The antibody Fv covers a largely acidic patch of ThiS, a sulfur carrier protein from Anaerovibrio. Its heavy chain lies over two strands and an adjoining loop, while its light chain reaches from that loop to a second one. All structures and effects on binding described here come from a prediction model, and none from a laboratory test.

Target sequence: MEGCAVIINGVQEAAEGKSVAQVLQEKGIDLSNVAVERNGEIVPKRQYDSVILTAEDRLEIVSFVGGG

Starting design: VH: EVQLLESGGGLVQPGGSLRLSCAASGFDIDFRRMSWVRQAPGKGLEWVSSISGLRARTYYADSVKGRFTISRDNSKNTLYLQMNSLRAEDTAVYYCARIDLNYPKNKPSRDVWGQGTTVTVSS VL: QAVLTQPASLSASPGASASLTCTLRSGISVGSHSIYWYQQKPGSPPQYLLRYYSDSDKQQGSGVPSRFSGSKDASANAGILLISGLQSEDEADYYCMIRLDEDLVFGGGTKLTVL

In silico complex, binder last:
Amino acid sequence: MEGCAVIINGVQEAAEGKSVAQVLQEKGIDLSNVAVERNGEIVPKRQYDSVILTAEDRLEIVSFVGGG
Amino acid sequence: EVQLLESGGGLVQPGGSLRLSCAASGFDIDFRRMSWVRQAPGKGLEWVSSISGLRARTYYADSVKGRFTISRDNSKNTLYLQMNSLRAEDTAVYYCARIDLNYPKNKPSRDVWGQGTTVTVSS
Amino acid sequence: QAVLTQPASLSASPGASASLTCTLRSGISVGSHSIYWYQQKPGSPPQYLLRYYSDSDKQQGSGVPSRFSGSKDASANAGILLISGLQSEDEADYYCMIRLDEDLVFGGGTKLTVL
């Protein structure tokens, strides 16, 4: 499979070219209680709008309980 | 100043164990992808192991799986490689590295490598 | 089958250009991977040179001269490190690397001689 796929929490998704913010929005994830790691490195929240995903990126999204 | 300093190398018999340490200064290793890369005498670079920042997930080359364990101690800002069941082919200089795989368009990015520590596995 | 293949050695004259190739194994497309390049001189750890994914998605290492550049040859399934205006200090070993899932994979290295 020739992939422009991004791996998000272990699952392939068509997210190349989207910002971290766009991915969180599309998943309905509350930005106030989240941590995001890209390729093993924390993405600062202020960069969510400017970090653009590329093929083979691995994104780990951790949402904290609390319904915030 | 950002630095990595390896220690713990030495001479060990086949089947033996050795623990490598990598002291980091100038940055916090907890939130960084950290790696071990080795180089046998006269040979090329071979990735050994990595540990991720947020979830501390560990990854190993097939050649060392089940024998080597990467870990870190946050209170000492130190990365470790526990090497068990050592073999002659594990003889190498072992580098500790922060290999930056991300490419922020607006930020400089550079790897940090230690000087290496030598492990010799010989009868 | 090695994941990354580099020629063992390459020679070129001062002032000329050297084109170092890094060929990916069949089944792994160069188009889908960033190609990382490292320089290593005797007795020293490797130094990061640059990363190339595409013309719009690449990065030069801090302090690395612009005469070092990356590209890809899709028909050969290869990453390319171009060193123009060769100088005697460019004599070194050069390694390519990719991330394959969470594994890092280095090529075997090319020894560049500047004669």

Numbering is sequential along each chain. Binder residues are marked heavy or light, and all others belong to ThiS. Initially, heavy CDR1 meets Glu41 and Ile42, heavy CDR2 covers Glu37, Gly40 and Glu60, and both CDR3 loops converge on Asn39.

## Trial 1: Heavy R33K

Heavy R33K ranks about level with the starting design. Heavy Arg33 only grazes Asn39, Gly40 and Glu41, while lysine keeps the charge and rests against Gly40. The starting design remains the current lead.

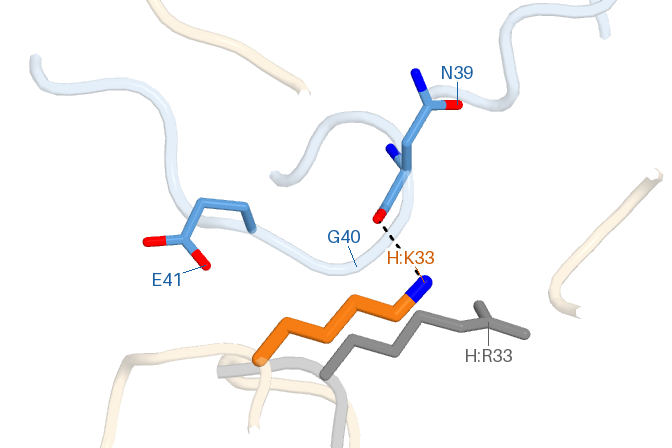
Heavy R33K near Asn39, Gly40 and Glu41, with the old side chain gray, the new one orange and target residues blue. Only one of the repeated predictions is pictured each time, with dashes for its possible hydrogen bonds; the discussion ignores those that don't recur across predictions.

## Trial 2: Heavy L54Q

Heavy L54Q leaves the ranking essentially unchanged and is not kept. Heavy Leu54 lies against Ala35, Glu37, Ile42 and Val62. The polar glutamine packs only against Ile42, but retains the backbone hydrogen bond to Glu37. Heavy Gly53 loses its bond to Glu37 while heavy Arg55 gains one, which may compensate.

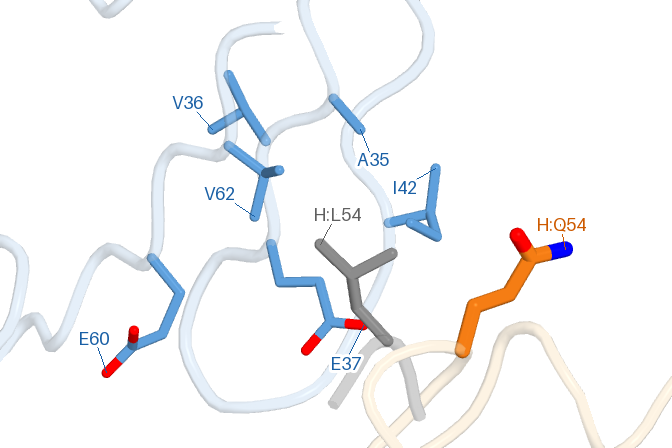
Heavy L54Q among Ala35, Glu37, Ile42 and Val62.

## Trial 3: Heavy S52T, light H33Y

Heavy S52T with light H33Y comes out even, so the current lead stands. Threonine sits against Gly40 as serine does, and tyrosine, like histidine, hardly reaches Glu56. An added backbone hydrogen bond from heavy Arg55 to Glu37 brings no evident benefit.

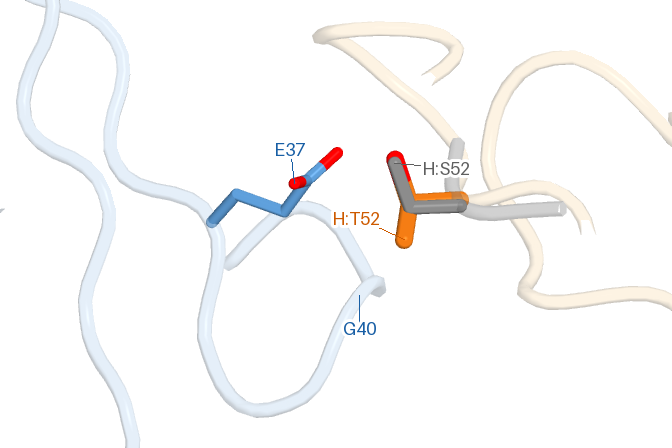
Heavy S52T beside Glu37 and Gly40.

## Trial 4: Heavy F31K, heavy G53E

Together, heavy F31K and G53E rank far lower. In the current lead, heavy Phe31 covers Ile42, and the backbone of heavy Gly53 bonds to Glu37 and Gly40. The variant cannot be placed reliably. Glutamate may crowd this site and repel Glu37, though the lysine could also contribute.

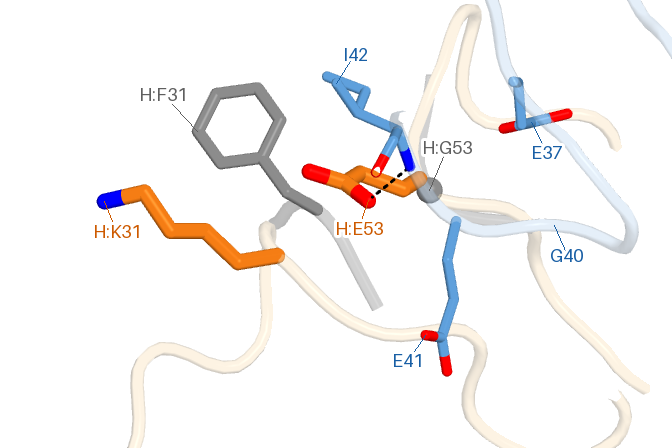
Heavy G53E and F31K near Glu37, Gly40 and Ile42.

## Trial 5: Heavy N102Y

Heavy N102Y comes out behind in the prediction. Heavy Asn102, in CDR3, hydrogen bonds to Asn39 and the backbone of Arg38. Tyrosine yields no dependable complex, suggesting that a large ring cannot reproduce the small amide's fit.

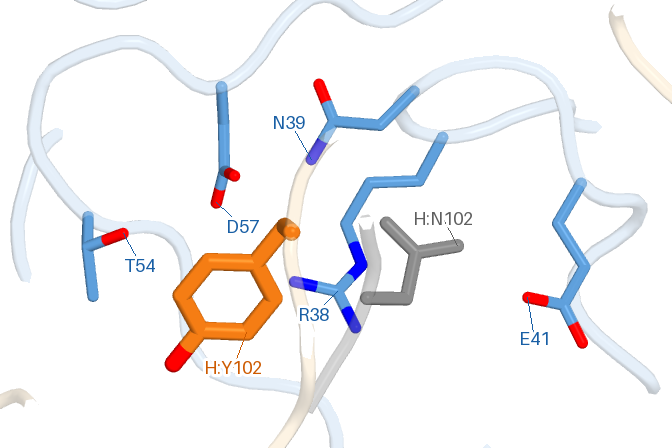
Heavy N102Y near Arg38, Asn39 and Glu41.

## Trial 6: Heavy R33H, heavy R55D

Combining heavy R33H and R55D puts the design far behind, with its placement uncertain. Heavy Arg33 makes little contact, but heavy Arg55 forms a salt bridge with Glu60. Reversing that charge is a plausible cause, although neither mutation is tested alone.

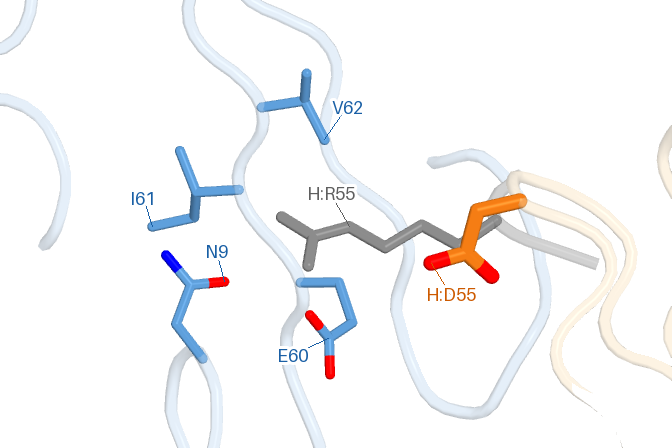
Heavy R55D, laid onto the earlier design's pose, near Glu60 and Val62.

## Trial 7: Heavy R33H, heavy N102W

Heavy R33H paired with heavy N102W ranks far lower. No trustworthy arrangement emerges from which to read new contacts. Tryptophan probably disrupts the bonds of heavy Asn102 to Arg38 and Asn39, but the histidine may share responsibility.

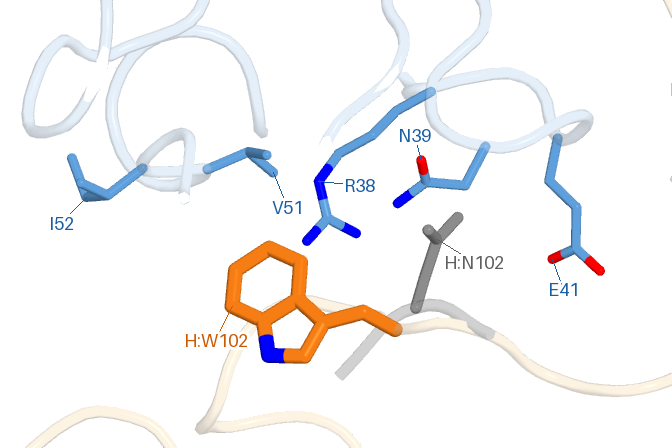
Heavy N102W near Arg38, Asn39 and Glu41.

## Trial 8: Heavy R32Y

Heavy R32Y ranks far higher and becomes the current lead. In CDR1, the salt bridge from heavy Arg32 to Glu41 gives way to tyrosine packing against the same residue. New hydrogen bonds join heavy Arg33 and Gly40 through their backbones, heavy Ser52 to Glu37, and heavy Asn102 to Glu41. The ring apparently seats the target loop better, so an opposite charge is not always an acid's best partner.

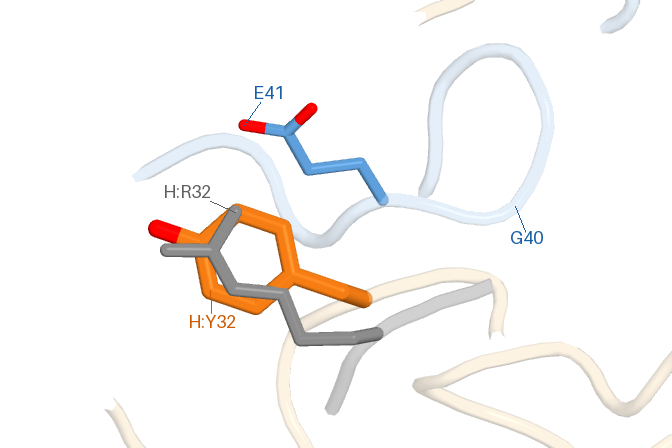
Heavy R32Y beside Gly40 and Glu41.

## Trial 9: Heavy S52Q, light R99Y

With heavy S52Q and light R99Y, the design ranks lower. Tyrosine preserves the packing of light Arg99 against Asn39 and Arg58, but loses its hydrogen bonds to Asn39 and the Glu56 backbone. Glutamine trades the serine's bond to Glu37 for contact with Gly40, and neighboring heavy CDR2 contacts loosen. Either set of losses could matter.

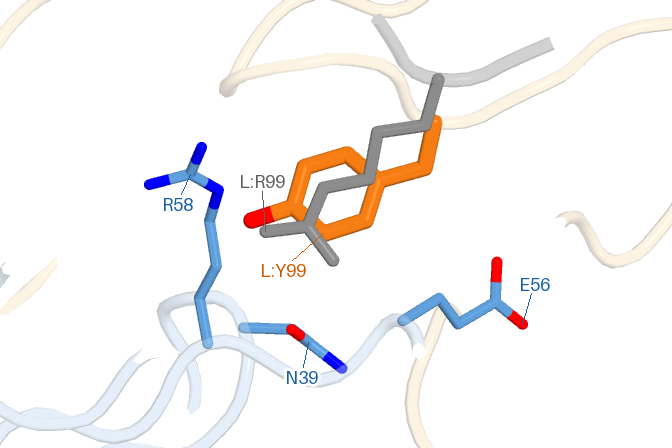
Light R99Y among Asn39, Glu56 and Arg58.

## Trial 10: Heavy R33N, light S34R

Heavy R33N plus light S34R falls behind the current lead. Asparagine keeps the Gly40 contacts. Light Arg34 gives up serine's side-chain bond to Glu56, but bonds to Thr54 and Ala55 and forms a salt bridge with Asp57. Heavy Asn102 loses its bond to Glu41. These mixed changes do not clearly explain the decline.

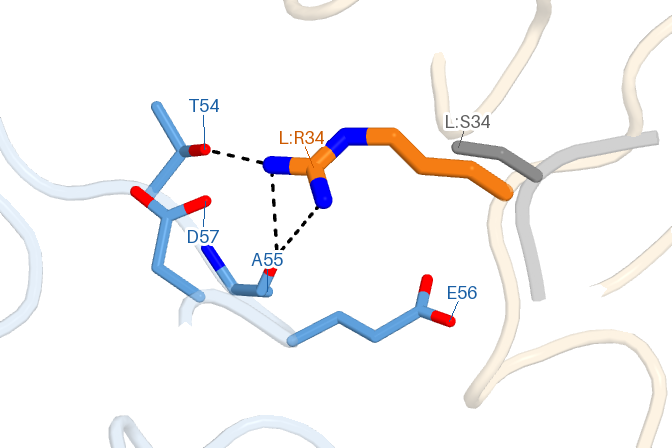
Light S34R beside Thr54, Ala55, Glu56 and Asp57.

## Trial 11: Heavy F31L, heavy L54F

Heavy F31L and L54F roughly tie with the current lead and are set aside. Heavy Leu31 preserves the packing and backbone bond with Ile42, while heavy Phe54 covers the leucine's partners except Ala35. Both sites seem to accept hydrophobic side chains of different sizes.

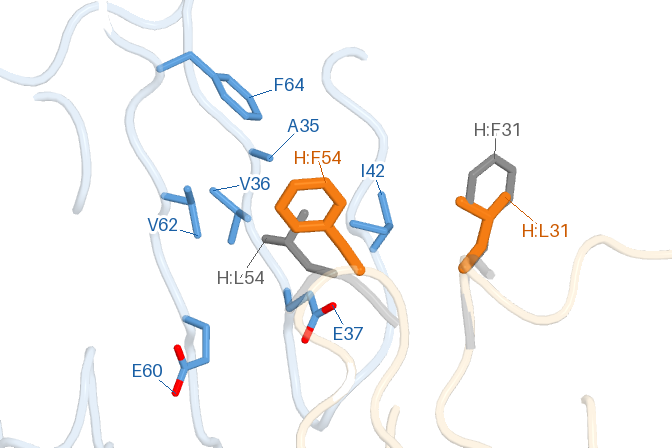
Heavy L54F and F31L near Ala35, Glu37, Ile42 and Val62.

## Trial 12: Heavy F31Q, heavy G53A

Heavy F31Q with heavy G53A comes out ahead, and both are carried forward. Glutamine holds Ile42 just as phenylalanine does. Alanine keeps the backbone bond to Gly40, adds packing against Ile42, and bonds through its backbone to Glu37, which heavy Ser52 releases. Its methyl group may fill a small gap, though the two mutations cannot be separated.

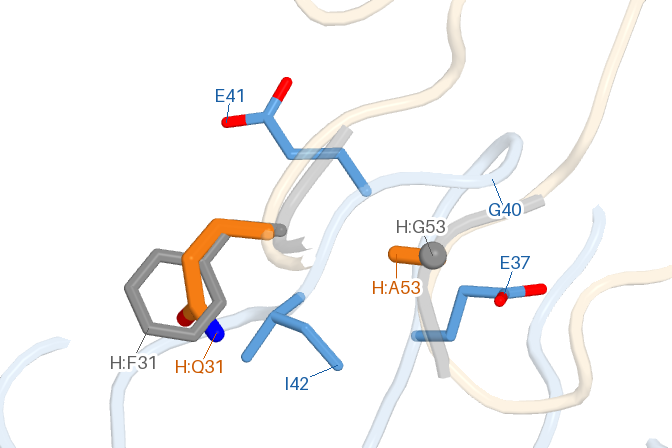
Heavy G53A and F31Q near Glu37, Gly40 and Ile42.

## Trial 13: Heavy R110S, light R99K

The pair heavy R110S and light R99K ranks far lower. Serine removes the salt bridge from heavy Arg110 to Glu41. Lysine retains the bonds to Asn39 and Glu56 but no longer lies against Arg58, which also loses its salt bridge with light Asp101. The cost may arise on either chain.

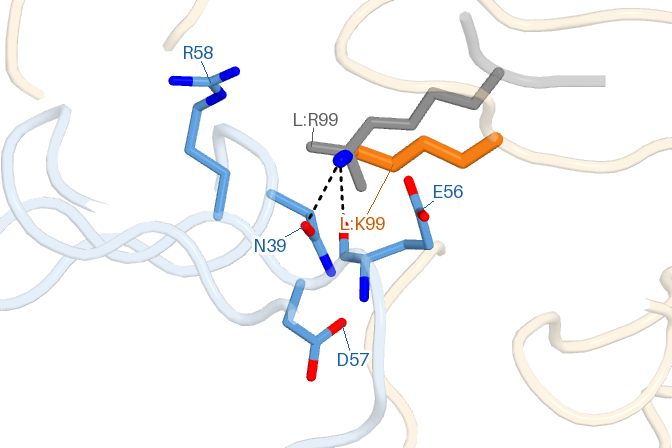
Light R99K among Asn39, Glu56 and Arg58.

## Trial 14: Heavy A53Y, light Y53K

Heavy A53Y and light Y53K come out far behind. Heavy Tyr53 loses alanine's backbone bond to Gly40 and its packing against Ile42, probably for lack of room. Light Lys53 turns a marginal contact into a salt bridge with Glu56, which does not rescue the pair.

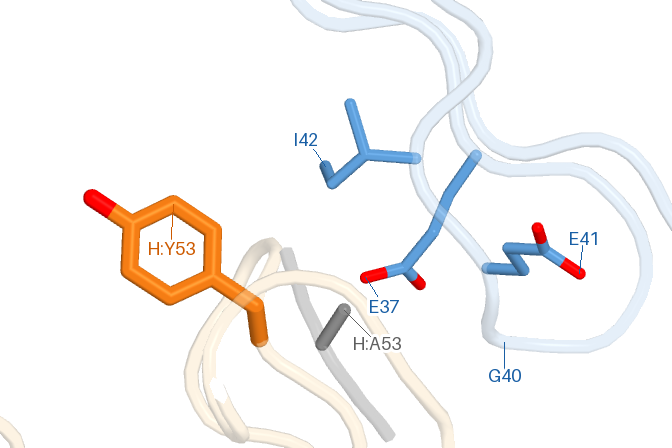
Heavy A53Y near Glu37, Gly40 and Ile42.

## Trial 15: Heavy Y32R, heavy N102W

Introducing heavy Y32R and N102W ranks the design far lower. Heavy Arg32 regains its salt bridge to Glu41 as heavy Arg110 loses its own. Tryptophan bonds to Thr54, abandoning Arg38, Asn39 and Glu41. Given the earlier single mutations at these positions, both changes probably hurt.

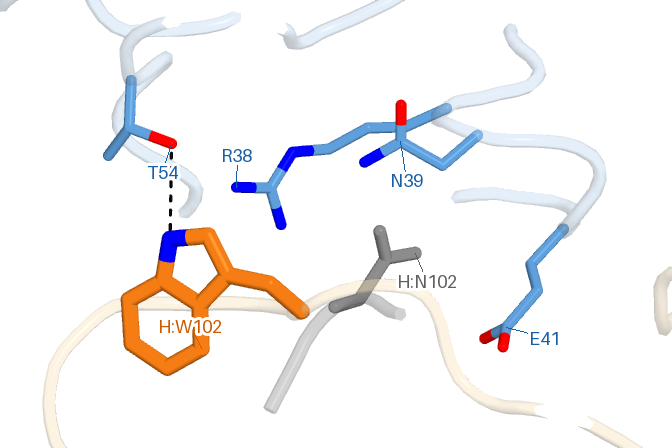
Heavy N102W near Arg38, Asn39, Glu41 and Thr54.

## Trial 16: Heavy S52D

Heavy S52D makes no appreciable difference and is not adopted. Where serine only brushes Glu37 and Gly40, aspartate packs against both. Its negative charge near Glu37 may cancel the benefit of closer contact.

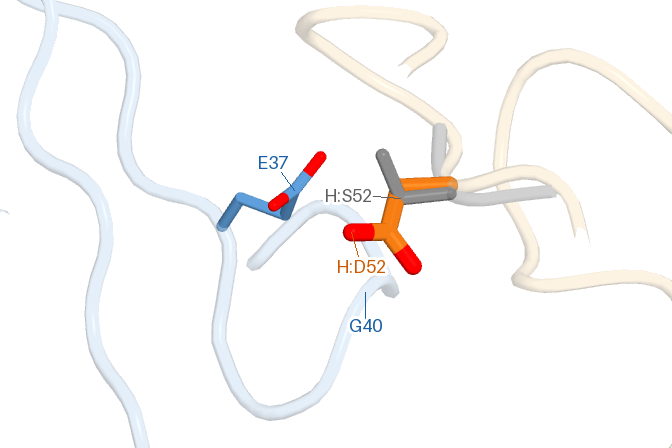
Heavy S52D beside Glu37 and Gly40.

## Trial 17: Heavy S52M, light D57L

Heavy S52M with light D57L ranks higher and becomes the current lead. Two CDR2 residues with little contact become nonpolar ones that reach the target, methionine at Gly40 and leucine at Thr54. Heavy Ala53 and Leu54 also extend their packing, and heavy Arg33 bonds to the Asn39 backbone. These gains seem to outweigh the lost bond from heavy Asn102 to Arg38 and the lost salt bridges of heavy Arg110 and light Glu102. Neither mutation can be credited alone.

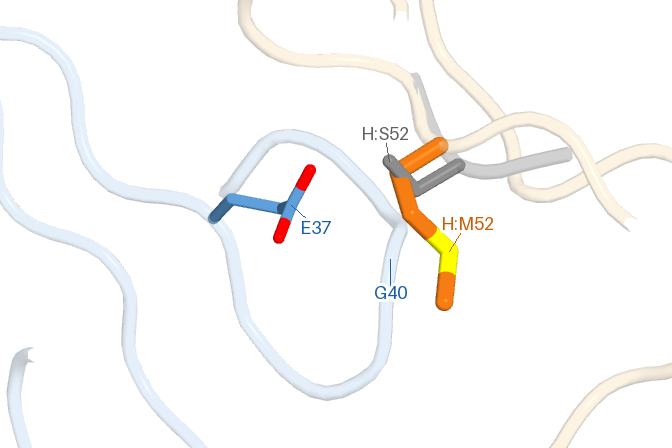
Heavy S52M beside Glu37 and Gly40.

## Trial 18: Heavy R57K

Heavy R57K ranks about the same, and arginine stays. Heavy Arg57 forms a salt bridge with Glu37 and leans on Glu60, whereas lysine makes no lasting contact. Those interactions apparently contribute little.

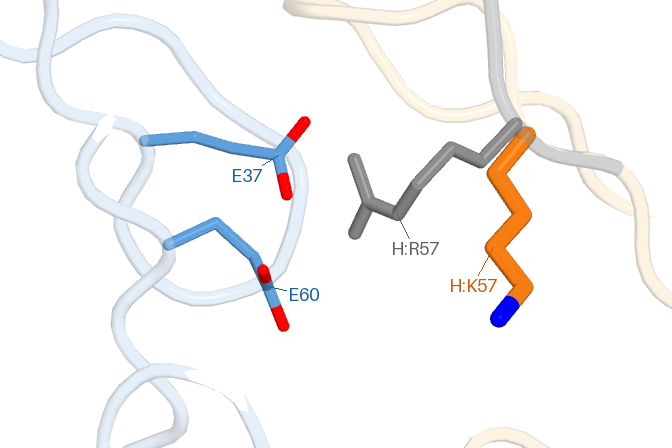
Heavy R57K near Glu37 and Glu60.

## What the target favors

The best design comes from trial 17 and ranks far above the start, with a confidently predicted interface. It carries heavy F31Q, R32Y, S52M and G53A, and light D57L.

Final design: VH: EVQLLESGGGLVQPGGSLRLSCAASGFDIDQYRMSWVRQAPGKGLEWVSSIMALRARTYYADSVKGRFTISRDNSKNTLYLQMNSLRAEDTAVYYCARIDLNYPKNKPSRDVWGQGTTVTVSS VL: QAVLTQPASLSASPGASASLTCTLRSGISVGSHSIYWYQQKPGSPPQYLLRYYSDSLKQQGSGVPSRFSGSKDASANAGILLISGLQSEDEADYYCMIRLDEDLVFGGGTKLTVL

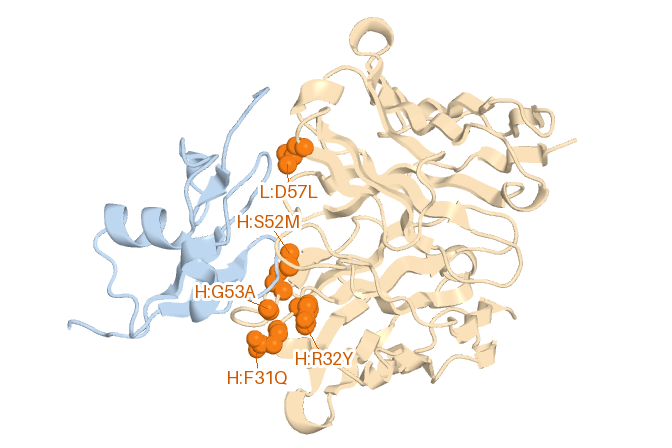
The final complex, with ThiS pale blue, the binder pale orange and side chains that differ from the start as orange spheres.

The predictions favor a close fit around the target loop from Asn39 to Ile42, secured by backbone hydrogen bonds from heavy positions 31, 33 and 53. The clearest preferences are tyrosine over arginine at heavy 32, against Glu41, and a compact amide at heavy 102, beside Asn39.

Paired mutations give less direct support to a small residue at heavy 53, arginine at light 99, and nonpolar side chains at heavy 52 and light 57. Heavy 54 covers the strands but accepts leucine, glutamine or phenylalanine, and heavy 31 and 57 also allow some variation.

The predictions disfavor aromatic rings at heavy 102 and, less certainly, large side chains at heavy 53 or an acid at heavy 55. Although this surface is acidic, they give no support to adding salt bridges at the expense of packing and hydrogen bonds around its central loop.